The target is the periplasmic divalent cation tolerance protein from Rickettsia: MKHSDTKNNLQEINESVSRSAVHTKIHEHPKIYKDNIENFLSSSSIKDYCLILTTTNDLQIAEKIASILLELNFAACIQMDNIKSYYRWNNKIIEDNEYRLIIKTKSYNYNAIEHKILEMHNYALPQIIKINIDYGYQQYLKWIDQNSK

The starting binder is an antibody Fv: VH: DVQLQESGPSLVKPSQTLSLTCSVTGDSFTGGERSWIRKFPGNRLEYMGYVDHSGDTSYNPSLKSRISITRDTSKNQYYLDLNSVTTEDTATYYCANLGLGYWGQGTLVTVSA VL: DIVLTQSPATLSVTPGNSVSLSCRASQSVNVLLHWYQQKSHESPRLLIKAAKVRMSGIPSRFSGSGSGTDFTLSINSVETEDFGMYFCQQVFQEPTTFGGGTKLEIK

Here is the predicted structure of the unmutated complex.
């Protein structure tokens, strides 16, 4: 048994981005922007946004996980890339080609996403890892809010 | 809907090769692991082995010298060959995708003179 | 190979009552244990994977618990459709192995 070797209103954002005002505003007021970031990062107890990583060697499973999580509105965006993985399994070093999903969502969706991945994944012990987003482009983070549960 | 269907002979003579086919429908998977499992009289289940999306195989050591699992991705089929069978190989044979929990209906193969 | 011992071999129950089925592993399998149901003339049906994760479409009266060597499948308020064989499977170490089964039958 192998452990290796298993997404609006972008229109408002696009109109804002297609106008140079967003970039000009950031450049013109760096101190205000910095202070807002520090207030945003002050120790409120919960990180609001995260990436969730999972991998599988089966493209159709990767696509099904991405599709289902987006249909259930558990994630705003899911990116997929091809990776090469090296790991130890049954006292052997395994080299494997895998598909990695990068799931962009709100942090409190983690448990629901983990459960869904476990249901659909073809590995008995899949990688499911949460990485907190400390800060980011605020309009994009707001878009995650608007496009996930 | 995903369906797996076993096919092949229901009677095989001792010392011959048992050959079965698993046909997968309702799902065009070219990847993933495709397993064979058998259930003996008395309800004992034995995992036999798999072939994966790259064509790599893994076999139960108890069968390693006698078993071969292969696939034809263009037909969405995979195959079991078990050499040199004896009456102790009489069982219901299932094809399955164990990671996803999909099983065929099973086919009884009797090994008898 | 890791041996899975299921007990009892047969469990008789009146519908509406609750039951627990036991699976014990000869060595730790972490949480990497699955539960299957198999009714007469049917293929096995995956109920619970990784000790506790109920598969989609499985009624909430089924639940799994345990880790390491001792695992339990619980059926709260058994229904007539639940009678049949139940198997556990460890997926921690190759080769994957199955328990000998518990027959759940009407009392």
């Amino acid at each position: 048994m192998k452990h290796s070797d298993t997404k609006n209103n972008l229109q408002e954002i696009n109109e804002s981005v297609s106008r140079s005002a967003v970039h000009t505003k950031i450049h013109e007021h760096p101190k205000i922007y910095k202070d807002n970031i520090e207030n945003f990062l002050s120790s409120s107890s919960i990180k609001d946004y995260c990436l969730i990583l999972t991998t599988t060697n089966d493209l159709q499973i990767a696509e099904k996980i991405a599709s289902i999580l987006l249909e259930l509105n558990f994630a705003a965006c899911i990116q997929m890339d091809n990776i090469k993985s090296y790991y130890r399994w049954n006292n052997k070093i395994i080299e494997d080609n895998e598909y990695r999903l990068i799931i962009k969502t709100k942090s409190y969706n983690y448990n629901a996403i983990e459960h869904k991945i476990l249901e659909m994944h073809n590995y008995a012990l899949p990688q499911i890892i949460k990485i907190n987003i400390d800060y980011g482009y605020q309009q994009y983070l707001k878009w995650i809010d608007q496009n996930s549960k | 809907d995903v369906q797996l269907q076993e096919s092949g002979p229901s009677l095989v003579k001792p010392s011959q090769t048992l050959s079965l086919t698993c046909s997968v429908t309702g799902d065009s998977f070219t990847g993933g692991e495709r397993s064979w499992i058998r259930k003996f009289p008395g309800n004992r289940l034995e995992y036999m082995g798999y072939v994966d999306h790259s064509g790599d195989t893994s076999y139960n050591p108890s069968l390693k010298s006698r078993i071969s699992i292969t696939r034809d991705t263009s037909k969405n089929q995979y195959y079991l060959d078990l050499n040199s069978v004896t009456t102790e190989d009489t069982a219901t044979y299932y094809c399955a995708n164990l990671g996803l929990g999909y099983w065929g209906q099973g086919t009884l193969v009797t090994v008898s003179a | 190979d890791i041996v899975l011992t299921q007990s009892p071999a047969t469990l008789s129950v009146t519908p509406g009552n609750s039951v627990s089925l036991s699976c014990r592993a000869s060595q730790s399998v972490n949480v990497l244990l699955h539960w299957y149901q198999q009714k007469s003339h049917e293929s096995p049906r995956l109920l619970i994977k990784a000790a506790k994760v109920r598969m989609s479409g499985i009624p909430s009266r089924f639940s799994g618990s345990g880790s390491g060597t001792d695992f339990t499948l619980s059926i709260n308020s058994v229904e007539t459709e639940d009678f049949g064989m139940y198997f556990c499977q460890q997926v921690f170490q190759e080769p994957t192995t199955f328990g000998g089964g518990t027959k759940l039958e009407i009392k």

The target site spans helical residues (Gln60, Ile61, Glu114, His115, Leu118 to Met120), strand residues (Trp89, Ile94, Asp96) and loops (Asn57, Asp58, Asn90, His121 to Ala124). Numbering runs sequentially along each chain, without an antibody scheme. All structures and effects on binding here are computed, not measured.

## Round 1: light-chain F92G

This edit strips the aromatic side chain from Phe92 in CDR-L3. The starting pose is too uncertain to say what it touches.

Computed binding goes up, and the edit is kept. Gly92 only grazes target Trp89, so the benefit may come from removing obstructive bulk or freeing the loop.

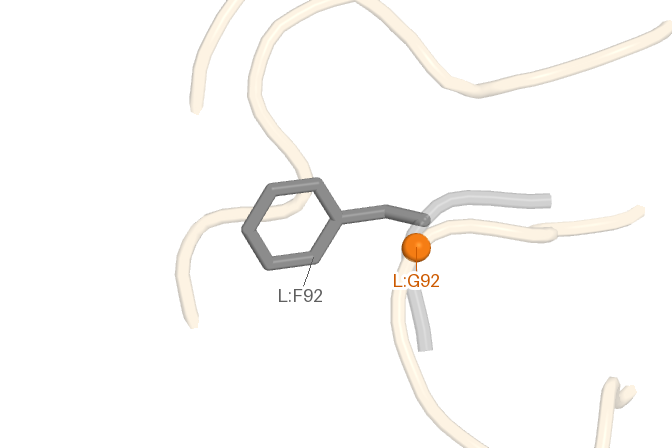
Light-chain F92G, with the old side chain gray and the new residue orange; target residues, blue in close-ups, are too distant to draw. Dashes in these pictures mark polar contacts in a single prediction; the text follows the consensus of the predictions, so the two can differ.

## Round 2: heavy-chain D27P, light-chain E94F

Asp27 in CDR-H1 sits near the like-charged target Asp58, while Glu94 in CDR-L3 brushes target Trp89 and Asn90.

The pair is predicted to be tolerated, without benefit, and is dropped. Pro27 skims target Gln60, Phe94 finds no lasting partner, and the pose shifts. Relieving the apparent repulsion brings no net gain in this pairing.

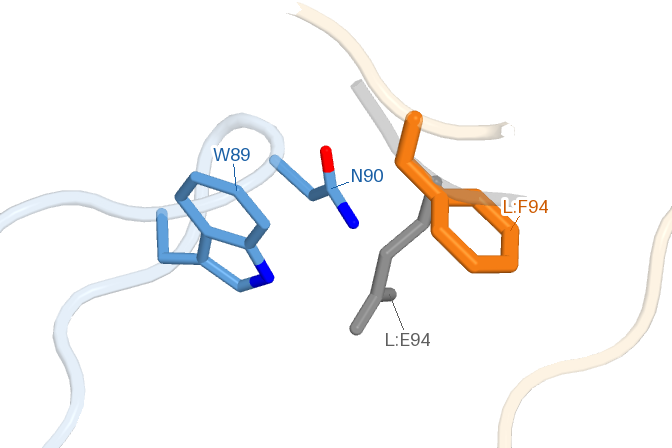
Light-chain E94F with target Trp89 and Asn90.

## Round 3: heavy-chain G99N

Gly99 in CDR-H3 makes only faint contact with target His121 and Asn122.

Asparagine is predicted to be advantageous and carries forward. It hydrogen-bonds to the backbone of target Asn122 and packs against that residue and Ala124, plausibly anchoring the loop. As the pose adjusts, the heavy-chain Gly31 backbone bonds to target Asp58, and light-chain Val91 replaces light-chain Leu32 against Ala124.

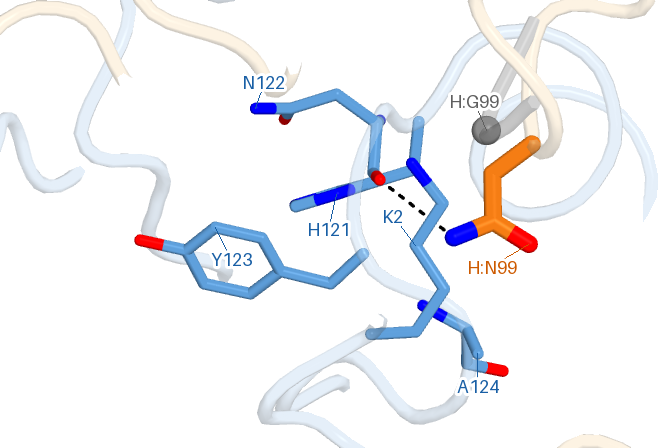
Heavy-chain G99N, with the old binder overlaid on the new pose, beside target Lys2 and His121 to Ala124.

## Round 4: light-chain V91L

Val91 in CDR-L3 rests against target Ala124, and leucine lengthens it by one carbon.

Computed binding hardly moves, so valine stays. Leu91 scarcely reaches Ala124 in the shifted pose. Heavy-chain Asn99 also loses its packing there but gains hydrogen bonds to the backbone of target His121 and Tyr123, perhaps an even trade.

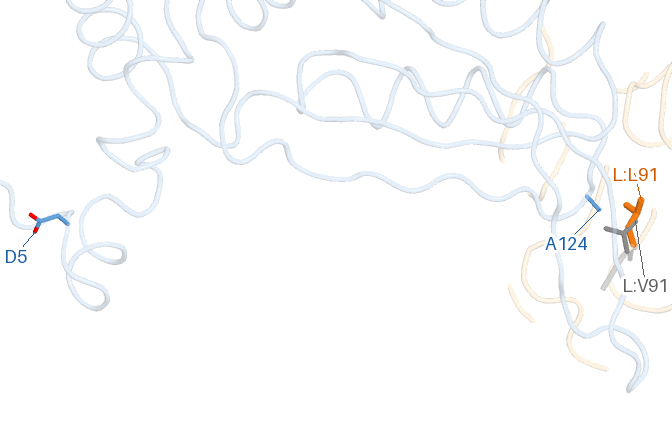
Light-chain V91L with target Asp5 and Ala124.

## Round 5: heavy-chain S54R, light-chain V31T

Neither Ser54 in CDR-H2 nor Val31 in CDR-L1 consistently touches the target.

Together the edits raise computed binding, and both enter the best design so far. Arg54 lightly contacts target Tyr87 and Ile94 to Asp96, while Thr31 stays unengaged. The pose moves, and heavy-chain His53 gains a hydrogen bond to target Asp96. That may explain the gain, though neither edit is tested alone.

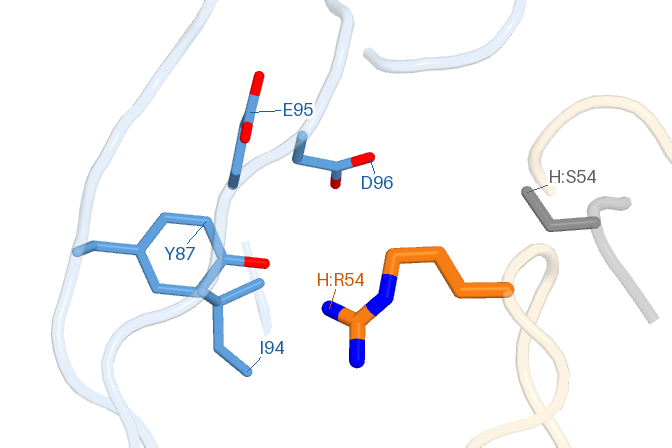
Heavy-chain S54R with target Tyr87, Ile94, Glu95 and Asp96.

## Round 6: heavy-chain G32Q

Gly32 in CDR-H1, which has no stable partner, receives a long polar side chain.

The prediction is essentially unchanged, and glycine remains. Gln32 hydrogen-bonds to target Asp58, and heavy-chain Asn99 recovers its bond to the target Asn122 backbone. The contacts do not explain why nothing is gained.

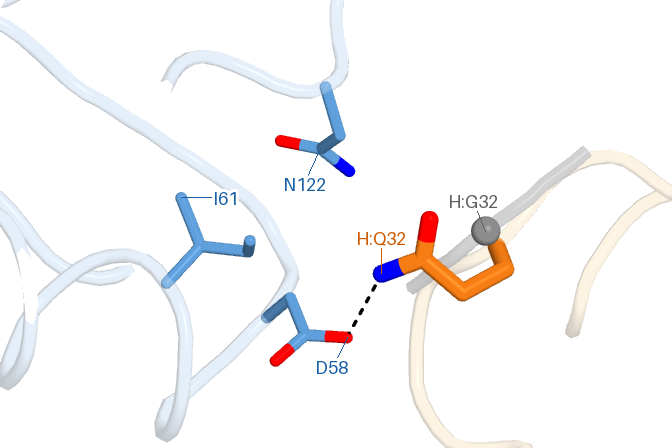
Heavy-chain G32Q with target Asp58, Ile61 and Asn122.

## Round 7: light-chain K52Y

Lys52 in CDR-L2 just reaches target His115.

Tyrosine is predicted to be tolerated but no better, and is set aside. It hydrogen-bonds to target Glu114 and lies against His115. Losing a positive charge near an acidic helix might offset those contacts.

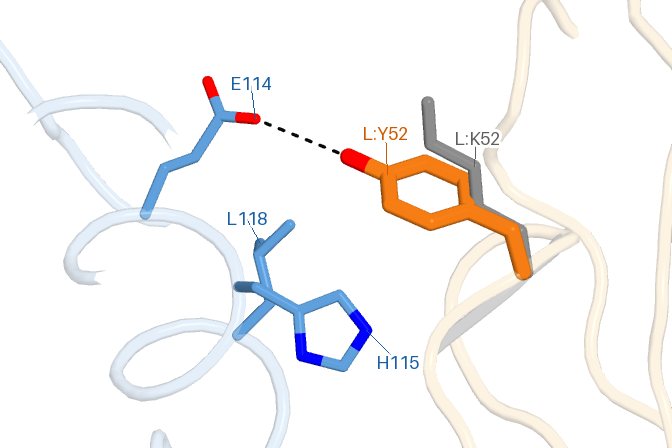
Light-chain K52Y with target Glu114, His115 and Leu118.

## Round 8: heavy-chain G31S and G32Q, light-chain K52Y

The previous two edits return alongside a serine at CDR-H1 position 31. Beforehand, Gly31 grazes target Asn57, Asp58 and Asn122, Gly32 is unengaged, and Lys52 brushes target His115.

Computed binding goes up, and all three are kept. Ser31 packs against and hydrogen-bonds to target Asp58, while its backbone bonds to Asn57. Gln32 also bonds to Asp58 and leans on Asn122, and Tyr52 repeats its helix contacts. In the shifted pose, heavy-chain His53 trades a bond to target Asn57 for packing against Asp96, and heavy-chain Asn99 regains its bond to Asn122.

Two donors around one carboxylate may work cooperatively. Serine is never tried alone, however, so its effect cannot be separated from the combination's.

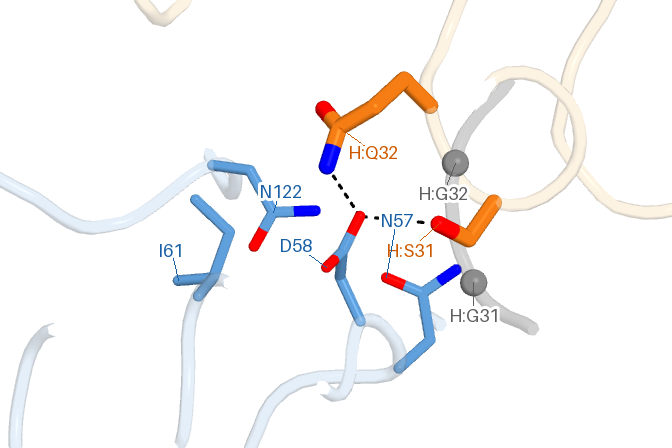
Heavy-chain G31S and G32Q with target Asn57, Asp58, Ile61 and Asn122.

## Round 9: light-chain Y52V

A small branched side chain replaces Tyr52, which bonds to target Glu114 and packs against His115.

This is predicted to be neutral, and tyrosine stays. Val52 retains only a glancing contact with His115, suggesting that the tyrosine's interactions contribute little.

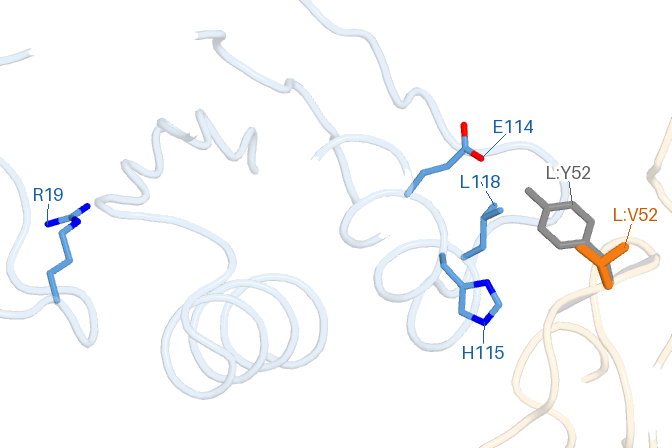
Light-chain Y52V with target Arg19, Glu114, His115 and Leu118.

## Round 10: light-chain E94L

Glu94 in CDR-L3 sits at the edge of contact with target Asn90.

Leucine leaves computed binding level and is not adopted. The pose shifts and Leu94 merely skims target Met1. As in round 2, this position looks peripheral.

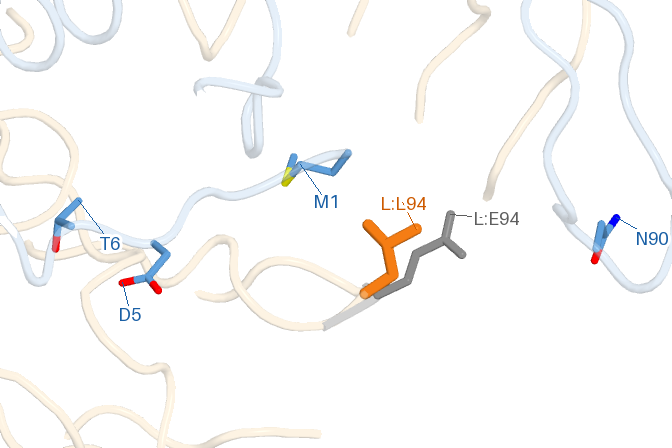
Light-chain E94L with target Met1, Asp5, Thr6 and Asn90.

## Round 11: heavy-chain R54K and N99L, light-chain T31V

Arg54 rests on target Ile94, Asn99 bonds to the target Asn122 backbone and packs against Tyr123 and Ala124, and Thr31 has no regular partner.

Computed binding goes down sharply, and all three are discarded. Lys54 bonds to the backbone of target Glu95. Leu99 packs against target Met1 and Asn122 to Ala124, but its side chain cannot hydrogen-bond. The pose shifts, bringing heavy-chain Glu33 and His53 against target Lys2, while heavy-chain Ser31 loses its bond to Asp58. Losing the asparagine anchor is a plausible cause given round 3, but the other edits may share the blame.

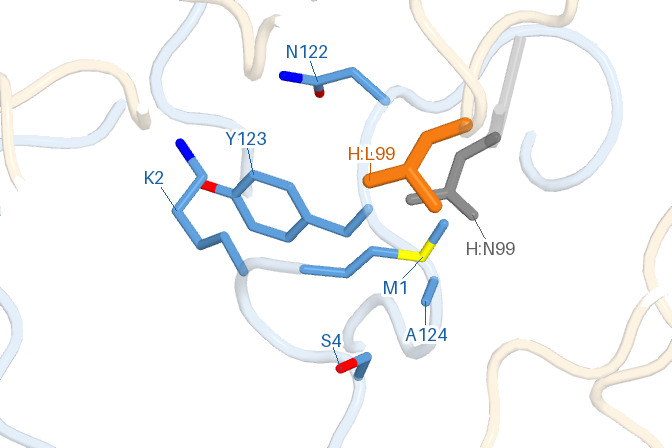
Heavy-chain N99L with target Met1, Lys2, Ser4 and Asn122 to Ala124.

## Round 12: heavy-chain L100F

Leu100 in CDR-H3 packs against target Asn122.

Phenylalanine is predicted to be damaging, so leucine stays. The ring touches more of the target, reaching Ile61 and Met120 to Asn122, but the pose moves and light-chain Val91 loses its packing against target Ala124. The added bulk probably disturbs the fit nearby.

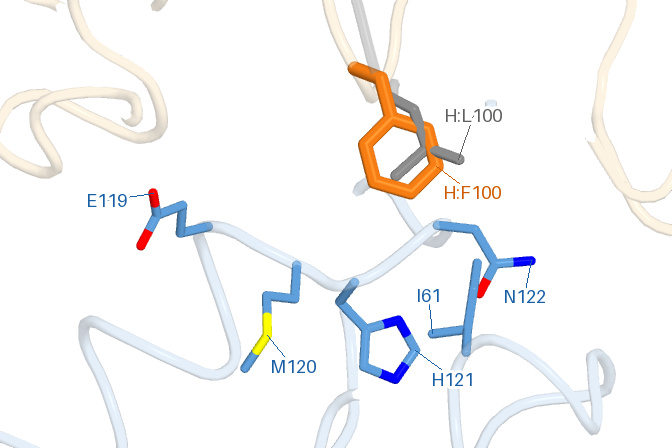
Heavy-chain L100F with target Ile61 and Glu119 to Asn122.

## Round 13: heavy-chain H53Y, light-chain N30D

His53 in CDR-H2 lies against target Asn57 and Asp96 and hydrogen-bonds to the latter. Asn30 in CDR-L1 makes no persistent contact.

Computed binding falls below the best design so far, and neither edit survives. Tyr53 keeps the same interactions and Asp30 stays unengaged, so the contacts explain neither the drop nor which edit causes it.

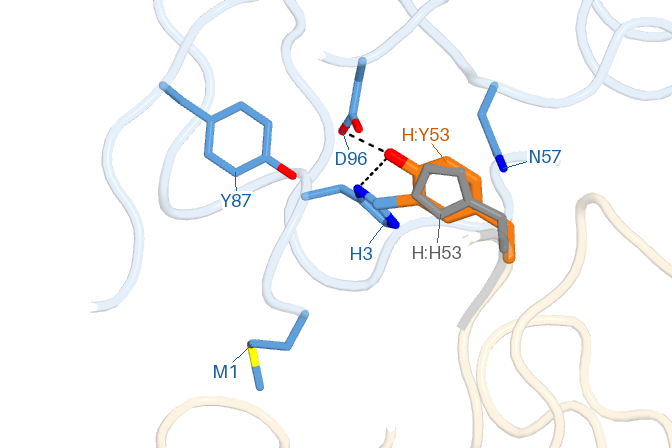
Heavy-chain H53Y with target Met1, His3, Asn57, Tyr87 and Asp96.

## Round 14: heavy-chain L98I

Leu98 in CDR-H3 has no consistent contact with the target.

Its isomer is predicted to be tolerated, with no gain, and leucine is retained. Ile98 is equally unengaged, which likely explains the indifference.

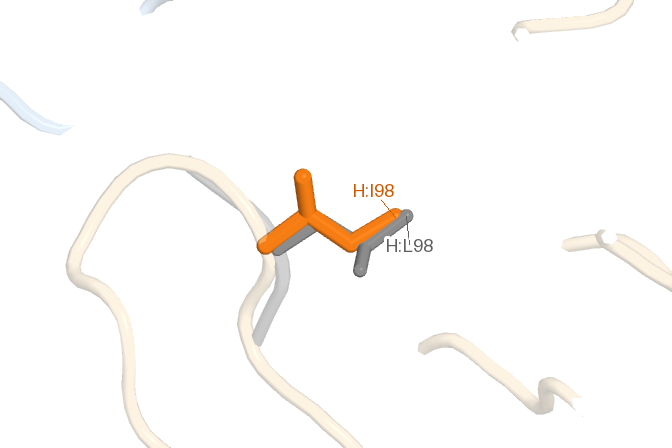
Heavy-chain L98I, with no target residue near enough to draw.

## What the target wants

The best design overall comes from round 8: VH: DVQLQESGPSLVKPSQTLSLTCSVTGDSFTSQERSWIRKFPGNRLEYMGYVDHRGDTSYNPSLKSRISITRDTSKNQYYLDLNSVTTEDTATYYCANLNLGYWGQGTLVTVSA VL: DIVLTQSPATLSVTPGNSVSLSCRASQSVNTLLHWYQQKSHESPRLLIKAAYVRMSGIPSRFSGSGSGTDFTLSINSVETEDFGMYFCQQVGQEPTTFGGGTKLEIK

It carries heavy-chain G31S, G32Q, S54R and G99N, plus light-chain V31T, K52Y and F92G. Its computed binding is far better than the start's, though the predicted interface is only moderately confident.

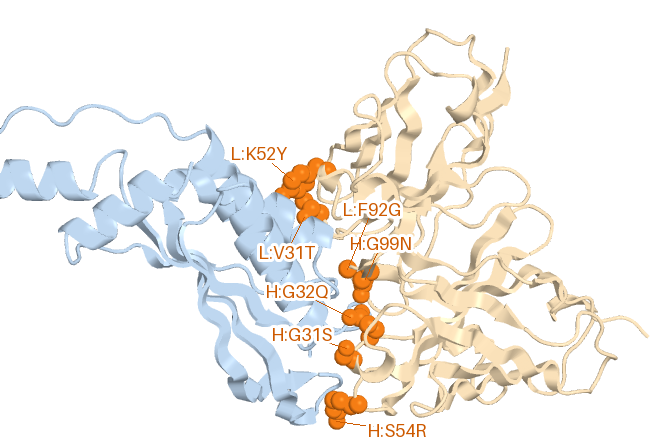
The final complex, with the target pale blue, the binder pale orange and side chains that differ from the start as orange spheres.

The predictions favor polar heavy-chain side chains facing the target's loops: Ser31 and Gln32 around target Asp58, and Asn99 at the backbone of target Asn122. Heavy-chain His53 and Arg54 meet the strand at target Asp96 and Ile94, and the heavy-chain Ser28 backbone bonds to target Gln60. Modest aliphatic side chains suit heavy-chain position 100 and light-chain position 91.

Light-chain Lys49, Val53, Met55 and Ser56 cover the target stretch from His115 to His121, although no edit tests them. Light-chain positions 52 and 94 appear permissive.

The predictions argue against phenylalanine at light-chain 92 or heavy-chain 100, and against the combinations containing heavy-chain N99L or H53Y. They favor hydrogen-bonding groups on the target's loops, supported by side chains small enough to preserve the surrounding fit.